The target is a bacterial ATP-binding protein. Its binding site is a largely helical surface, with a hydrophobic patch on one side, a helix of mixed polar and nonpolar residues on the other, and a strand along the edge.

Target sequence: MVELVLIVGHVGAGKSTRAKELAARTGAVRLSPDEWMAPLFQHSDPEGMRDVVEGRLIWTAVEILRAGASVILDFGFWGRDERAALNWLAGTVGATTRTEYVPVDKQTQAERVAKRWRETPEQTWPVTQAELDEWRAMLQEPDADELQALYTMPAPDGDGWRGWIAERWPTALGTR

Starting minibinder, 63 residues: MSKRFKKILEKFIKIVDKLSKIGSISDSVIFRIFDNLLGIVYVKNPDEYKKLKKFIKEYYKKL

The two are predicted to dock like this:
Amino acid sequence: MVELVLIVGHVGAGKSTRAKELAARTGAVRLSPDEWMAPLFQHSDPEGMRDVVEGRLIWTAVEILRAGASVILDFGFWGRDERAALNWLAGTVGATTRTEYVPVDKQTQAERVAKRWRETPEQTWPVTQAELDEWRAMLQEPDADELQALYTMPAPDGDGWRGWIAERWPTALGTR
Amino acid sequence: MSKRFKKILEKFIKIVDKLSKIGSISDSVIFRIFDNLLGIVYVKNPDEYKKLKKFIKEYYKKL
Repeated sequence: MVELVLIVGHVGAGKSTRAKELAARTGAVRLSPDEWMAPLFQHSDPEGMRDVVEGRLIWTAVEILRAGASVILDFGFWGRDERAALNWLAGTVGATTRTEYVPVDKQTQAERVAKRWRETPEQTWPVTQAELDEWRAMLQEPDADELQALYTMPAPDGDGWRGWIAERWPTALGTR
Repeated sequence: MSKRFKKILEKFIKIVDKLSKIGSISDSVIFRIFDNLLGIVYVKNPDEYKKLKKFIKEYYKKL
């Protein structure tokens, strides 16, 4: 069956490792904004272009799903609304969605982030403990329903999830 | 073709190769994905976009 997989987890959780393993095992196409940002913009995030690139990858995901192949979005997806919106979007082309949560405890996270900075500083930046704590607080962890592929968050008023996606990811529903 | 755009091309080819391995993919899907992902290159550098598009057509021998 055609499936959209959302990789969710904190910085340092090992999301990309899990996503790569899933892609190799299942044949699903893995899409990662980090891997596209560097060759497009040479290691910078020029004013909002990450949201544009994320949108283009989401649009590409929908085209791949429509063509009959599964997709893994290795994005992070910190908000439950983001994940509910993408479940709605996948449904418009008959795909199912599931959330693959990759947890990490606070101590292990700090150790992995420090190790990455120490070992590959040219590929990352120093992250303070205060930043890690802030980012941990921002992640809306999947609940039991979502881990069973039940996305219960209600659609917003107006244009529903379609309007919400168009605002959150400007290019996800297409470009002119 | 610049090293940056060669990296972009390599990523695109990996996507298409993987899709070809696991199922049927039409030329139209390949080109829609190309236009969507690499359309930013056209705005910034139309000549490099044209080179990428030509290379992809020749690489997959599309008519």

The binder's first helix lies across target V29, E35, W36 and P39, and its second runs along target F41, R56, W59, T60 and E63. All structures and outcomes here are computed, and none has been measured experimentally. Each mutant is compared with the parent sequence, meaning the best design so far.

We begin with I8Y+L19W+N36I. In the first helix, I8 touches target P39 and L40, and L19 touches target I64; in the second, N36 lies against target R56 and W59 and hydrogen bonds to R56 and T60. The combination is predicted to be detrimental to binding. The mutant cannot be placed reliably on the target. Two new aromatic rings may crowd the interface, but the mutations cannot be judged separately.

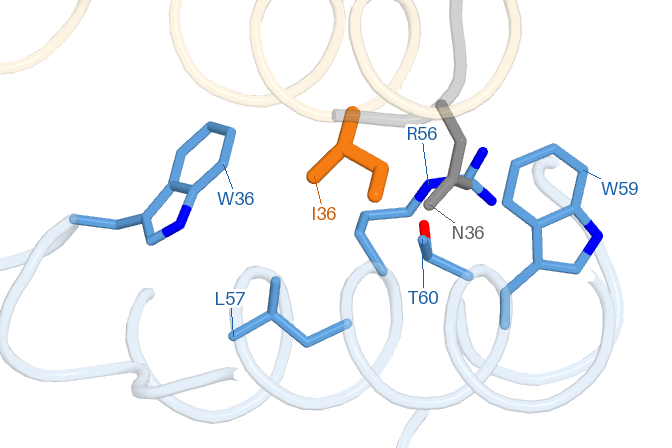
N36I beside target W36, R56, L57, W59 and T60, with the old side chain gray, the new one orange and the target's residues blue. Dashes in these pictures mark polar contacts in a single prediction; the text follows the consensus of the predictions, so the two can differ.

F12N replaces a first-helix phenylalanine that only grazes target W36. This is a probable impairment, and the binding mode becomes uncertain. So light a contact hardly explains it; perhaps the ring supports the binder's own core, which a small polar asparagine would do poorly.

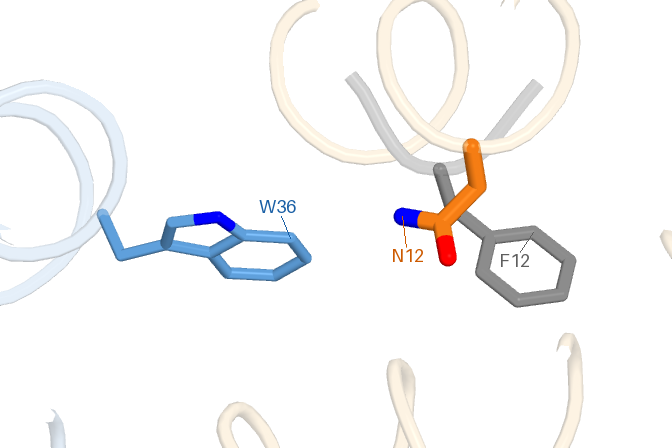
F12N with target W36.

I40W enlarges a second-helix residue that rests on target F41 and R56. The prediction places it level with the parent sequence. The tryptophan keeps both neighbors and also reaches target L40, V52 and V53. There seems to be room for a ring, but the extra contact brings no clear gain, and I40 stays.

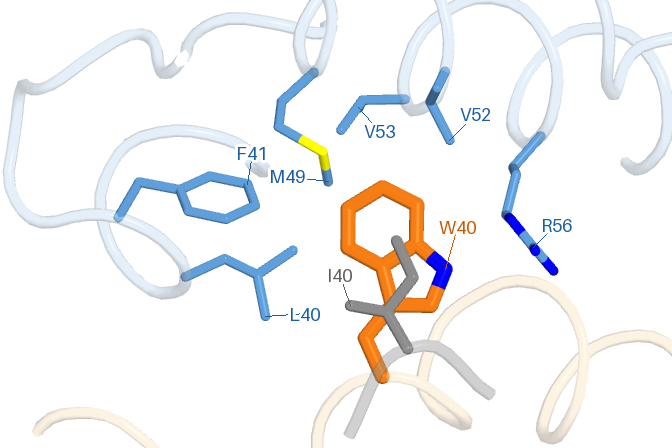
I40W among target L40, F41, M49, V52, V53 and R56.

K7I+D35L+I40Y alters that same isoleucine, along with K7 in the first helix and D35 in the second, which brush target P39 and R56 respectively. This form is expected to perform worse than the parent sequence. No dependable complex emerges. Since position 40 accepts tryptophan, bulk there is a less obvious suspect than the removal of the charged residues.

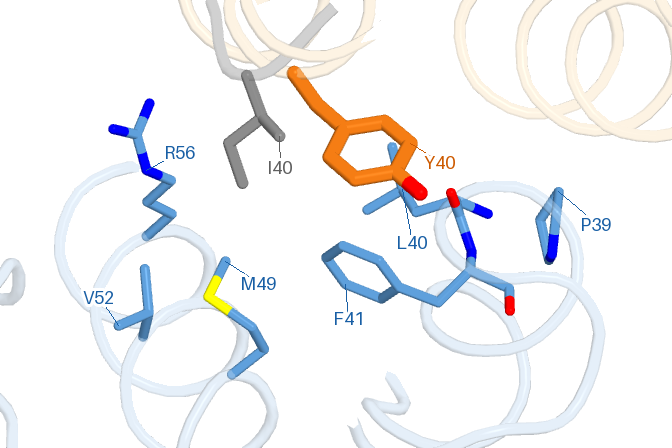
I40Y, laid onto the parent's pose, with target P39, L40, F41, M49, V52 and R56.

D35Q changes only the aspartate at the fringe of target R56. The modelled interaction is weaker than that of the parent sequence, with no settled position for the binder. A short acidic side chain may be useful near the arginine, although the parent shows no salt bridge there.

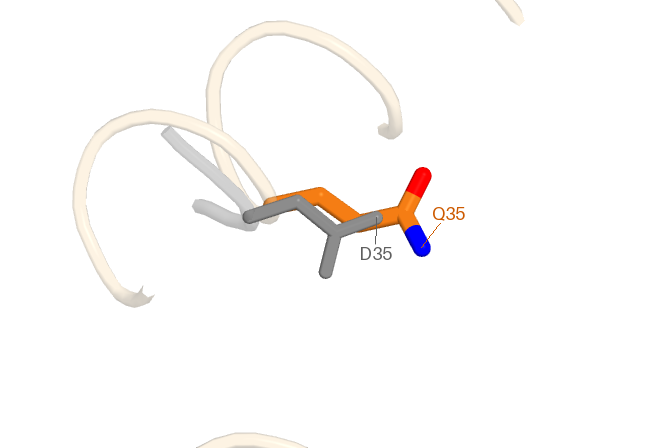
D35Q, with no target residue close enough to be drawn.

K11L replaces a first-helix lysine that lies against target E35 and W36 and forms a salt bridge with E35. Predicted affinity is greatly improved. Leucine gives up the salt bridge but keeps both neighbors, while binder K7 and F12 settle against target P39 and W36, and binder R4 gains a hydrogen bond to the P39 backbone. A nonpolar side chain beside the tryptophan is probably worth more than an exposed ion pair, and leucine also suits a helix. This mutant becomes the parent sequence.

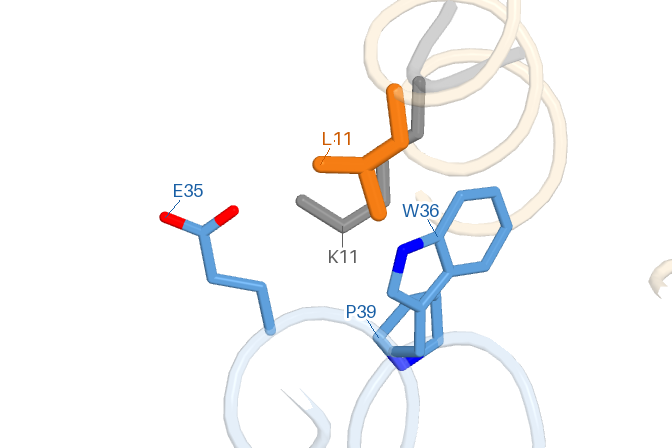
K11L with target E35, W36 and P39.

In R4A+V41P+K44L, the arginine being replaced hydrogen bonds to the target P39 backbone and touches P39 and Q42. On the second helix, V41 skims target L40, and K44 contacts target F41. The set is predicted to be highly detrimental to binding. Alanine scarcely reaches P39, the other new residues make no lasting contact, and binder I40 leaves target F41. Either the lost hydrogen bond or a proline distorting the helix could be responsible.

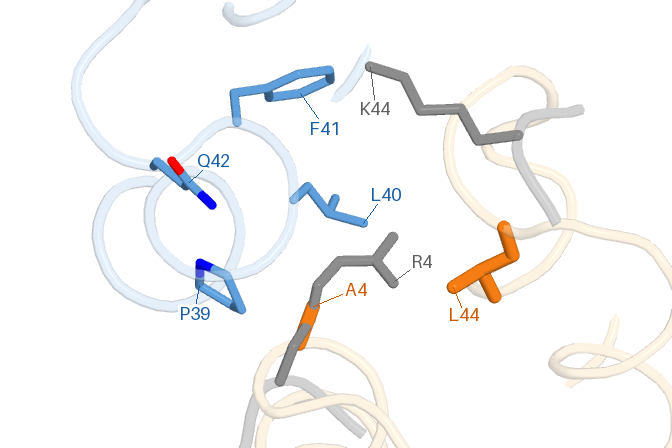
R4A and K44L near target P39, L40, F41 and Q42.

R4V changes just that arginine, the partner of target P39 and Q42. It is a probable severe impairment, leaving no trustworthy model of the complex. Valine, like alanine, is short and has no side-chain hydrogen-bond donor, which suggests that arginine's reach to the target backbone anchors this end of the helix.

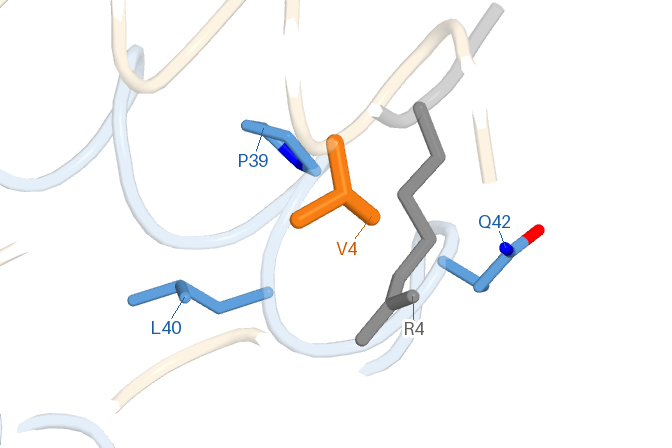
R4V, laid onto the parent's pose, with target P39, L40 and Q42.

I25V trims a residue in the loop between the first two helices, where it touches target A67. The calculation puts it level with the parent sequence. Valine only just reaches A67, so that peripheral contact apparently matters little. The parent is unchanged.

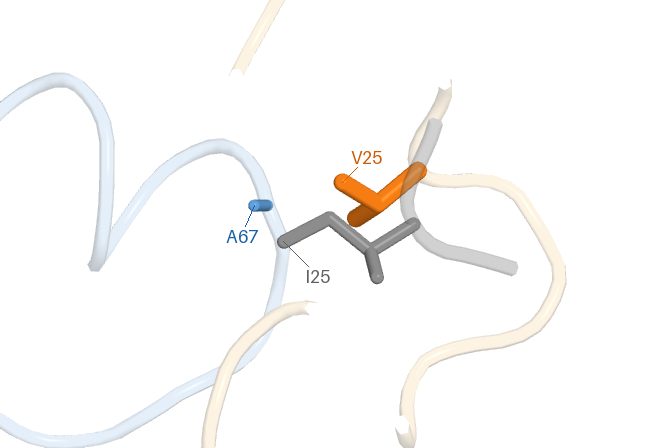
I25V beside target A67.

I8N+L19F+I33L changes three aliphatic residues: I8 against target P39, L19 against target I64, and second-helix I33 against target T60 and E63. This form is predicted to perform far worse than the parent sequence, and its placement is unresolved. A polar amide facing the proline is a plausible cause, but so is a poor fit of either reshaped hydrophobic side chain.

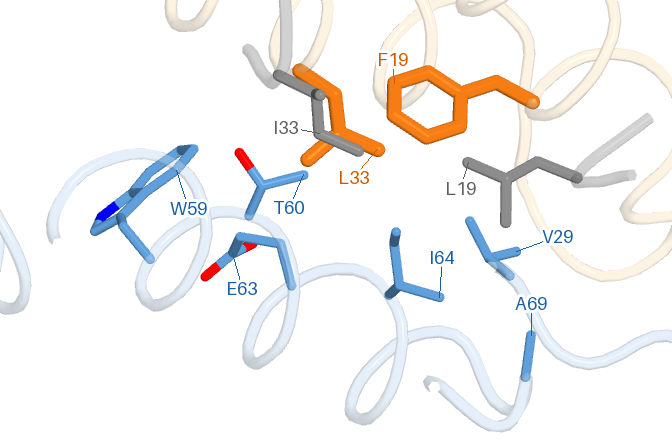
I33L and L19F among target V29, W59, T60, E63, I64 and A69.

G39P replaces a glycine within the second helix that has no consistent target contact. The computed interaction is much weaker than the parent's. Proline makes only a glancing contact with target R56, while binder K44 loses target F41 and binder K18 loses target G27. Proline lacks the backbone NH that a helix needs, so it probably disturbs the frame holding the contacting residues.

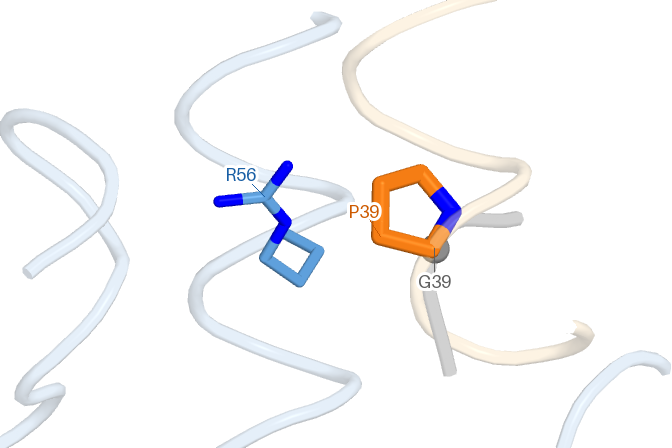
G39P near target R56.

Next is I8L+I25V+N36I. In the parent, I8 touches target P39, I25 touches target A67, and N36 rests on target W59 with a backbone hydrogen bond to target R56. Predicted affinity is improved. L8 spans target W36, P39 and L40, and I36 keeps the backbone hydrogen bond while lying against both R56 and W59. V25 stays marginal, and binder R4 adds a hydrogen bond to the target L40 backbone.

As I25V alone was neutral, better nonpolar packing at position 8 or 36 is the likely source, though neither is isolated. Evidently N36I can belong to a favorable design despite its presence in the first mutant. All three mutations enter the parent sequence.

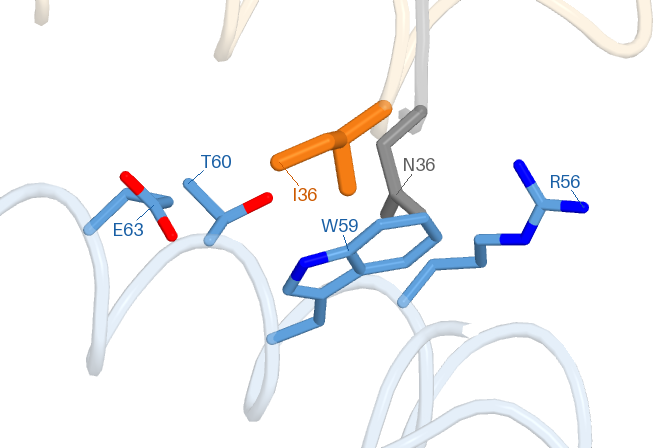
N36I with target R56, W59, T60 and E63.

G39P now recurs in this background, where the glycine again has no regular partner on the target. It is predicted to be highly detrimental to binding. Proline once more just grazes target R56, and binder I40 shifts from target F41 toward V53 and R56. The similar result in both backgrounds supports a distortion of the helix.

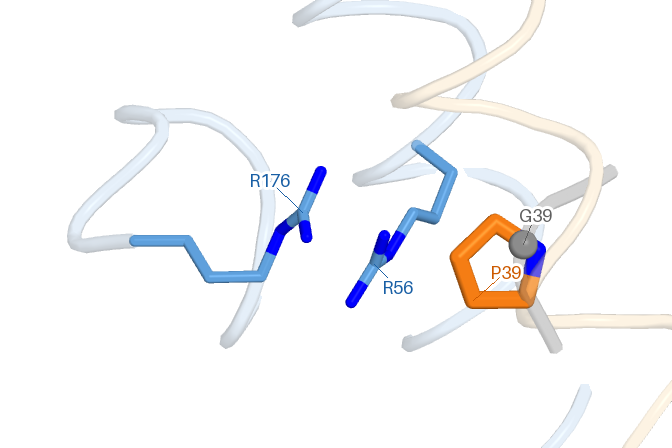
G39P with target R56 and R176.

K7R+I15L+K18I runs along the first helix. K7 touches target P39, I15 and K18 both touch target V29, and K18 hydrogen bonds to the backbone of target A23 and A28. The mutant is a probable major impairment. R7 keeps P39, but L15 and I18 hardly reach V29, and isoleucine cannot make the lysine's hydrogen bonds. A loosened hold on the strand edge is the likely explanation, without singling out one mutation.

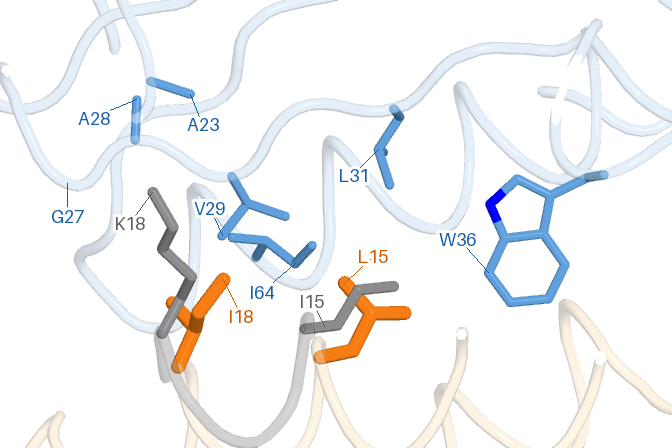
K18I and I15L near target A23, G27, A28, V29, L31, W36 and I64.

L8K+D35E+N45L changes the leucine covering target W36, P39 and L40, the aspartate bordering target R56, and a loop asparagine with no persistent target contact. The prediction places it far below the parent sequence, and gives no reliable binding mode. Burying a lysine in the hydrophobic patch would be costly, although position 35 has also been sensitive and may contribute.

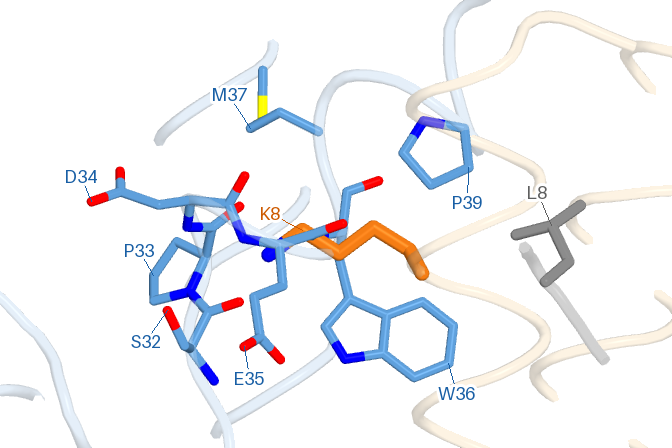
L8K, laid onto the parent's pose, with target S32, P33, D34, E35, W36, M37 and P39.

L37Q replaces a second-helix leucine seated against target W36, R56 and L57. This form is expected to perform far worse than the parent sequence. Glutamine keeps W36 and L57 and even hydrogen bonds to target T60 and the L57 backbone, but binder F12 and I15 lose target W36 and V29. The new bonds probably fail to repay the cost of stripping water from an amide in a nonpolar pocket.

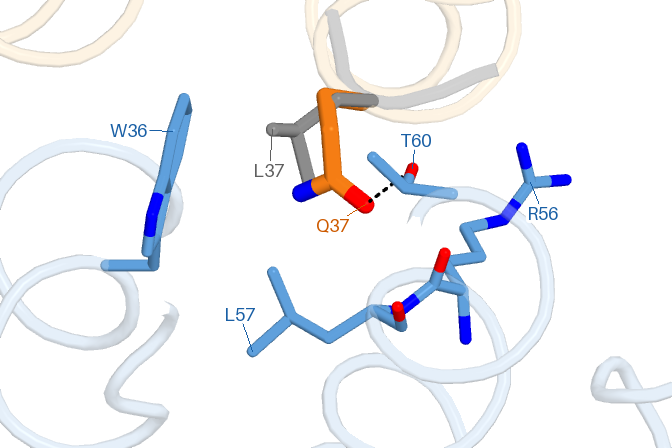
L37Q among target W36, R56, L57 and T60.

K51E reverses a charge on the third helix, at a residue with no stable target contact. The modelled interaction roughly matches the parent's. Glutamate stays clear of the target too, so the charge here seems unimportant, and the mutation is not carried forward.

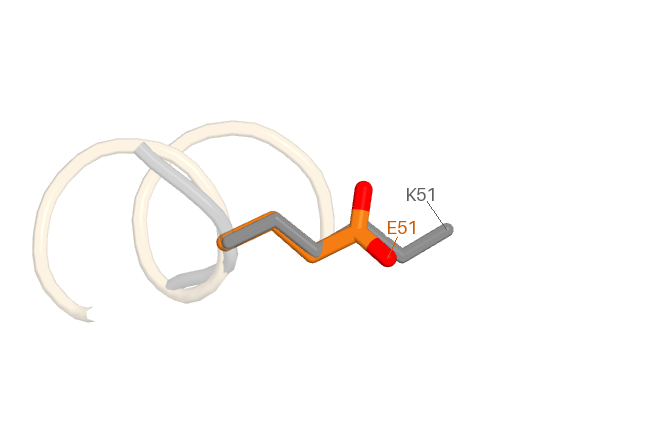
K51E, with no target residue near enough to be drawn.

Y49M also lies on the third helix, where the tyrosine makes no sustained contact with the target. Predicted affinity is badly compromised. Methionine makes none either, though binder I33 loses target T60 and I64. Direct contacts do not explain this; the tyrosine may brace the fold behind the binding helices.

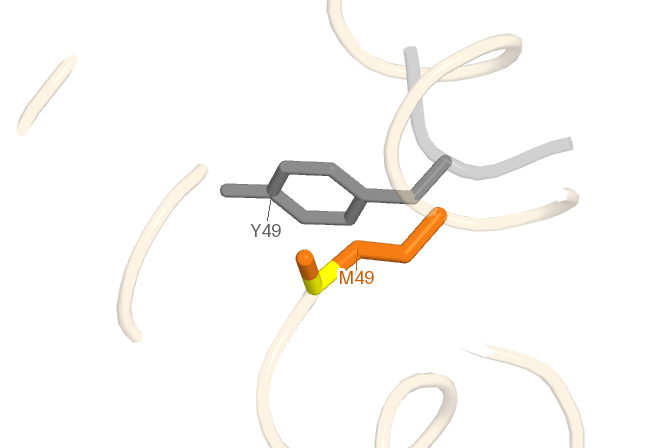
Y49M, with no target residue within drawing range.

The best design overall carries I8L+K11L+I25V+N36I. It is predicted to bind far better than the start, with a confidently modelled interface.

Final sequence: MSKRFKKLLELFIKIVDKLSKIGSVSDSVIFRIFDILLGIVYVKNPDEYKKLKKFIKEYYKKL

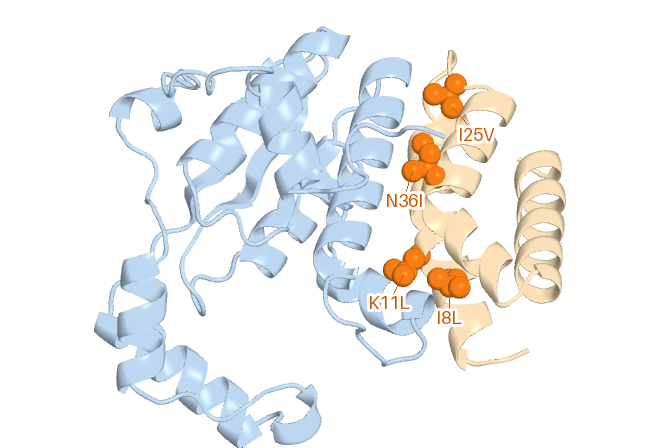
The final complex, with the target pale blue, the binder pale orange and the side chains that differ from the start as orange spheres.

For this target, the predictions favor a binder that covers the patch around target W36, P39 and L40 with aliphatic side chains. The clearest cases are leucine at binder position 11, even at the expense of a salt bridge, and leucine at 37, even over a hydrogen-bonding alternative. L8 on that patch and I36 against target R56 and W59 are favored as part of a set. Binder I15, L19 and I33 extend the nonpolar face to target V29 and I64, while position 40, beside target F41, accepts isoleucine or tryptophan.

At the rim, the models favor long basic side chains that reach the target backbone: binder R4 at P39 and L40 and, less certainly, binder K18 at A23 and A28. Binder R32 pairs with target E63, though its importance is untested. The predictions argue against polar residues in the hydrophobic center, proline within the second helix, and replacing binder F12, D35 or Y49 merely because they make little contact with the target.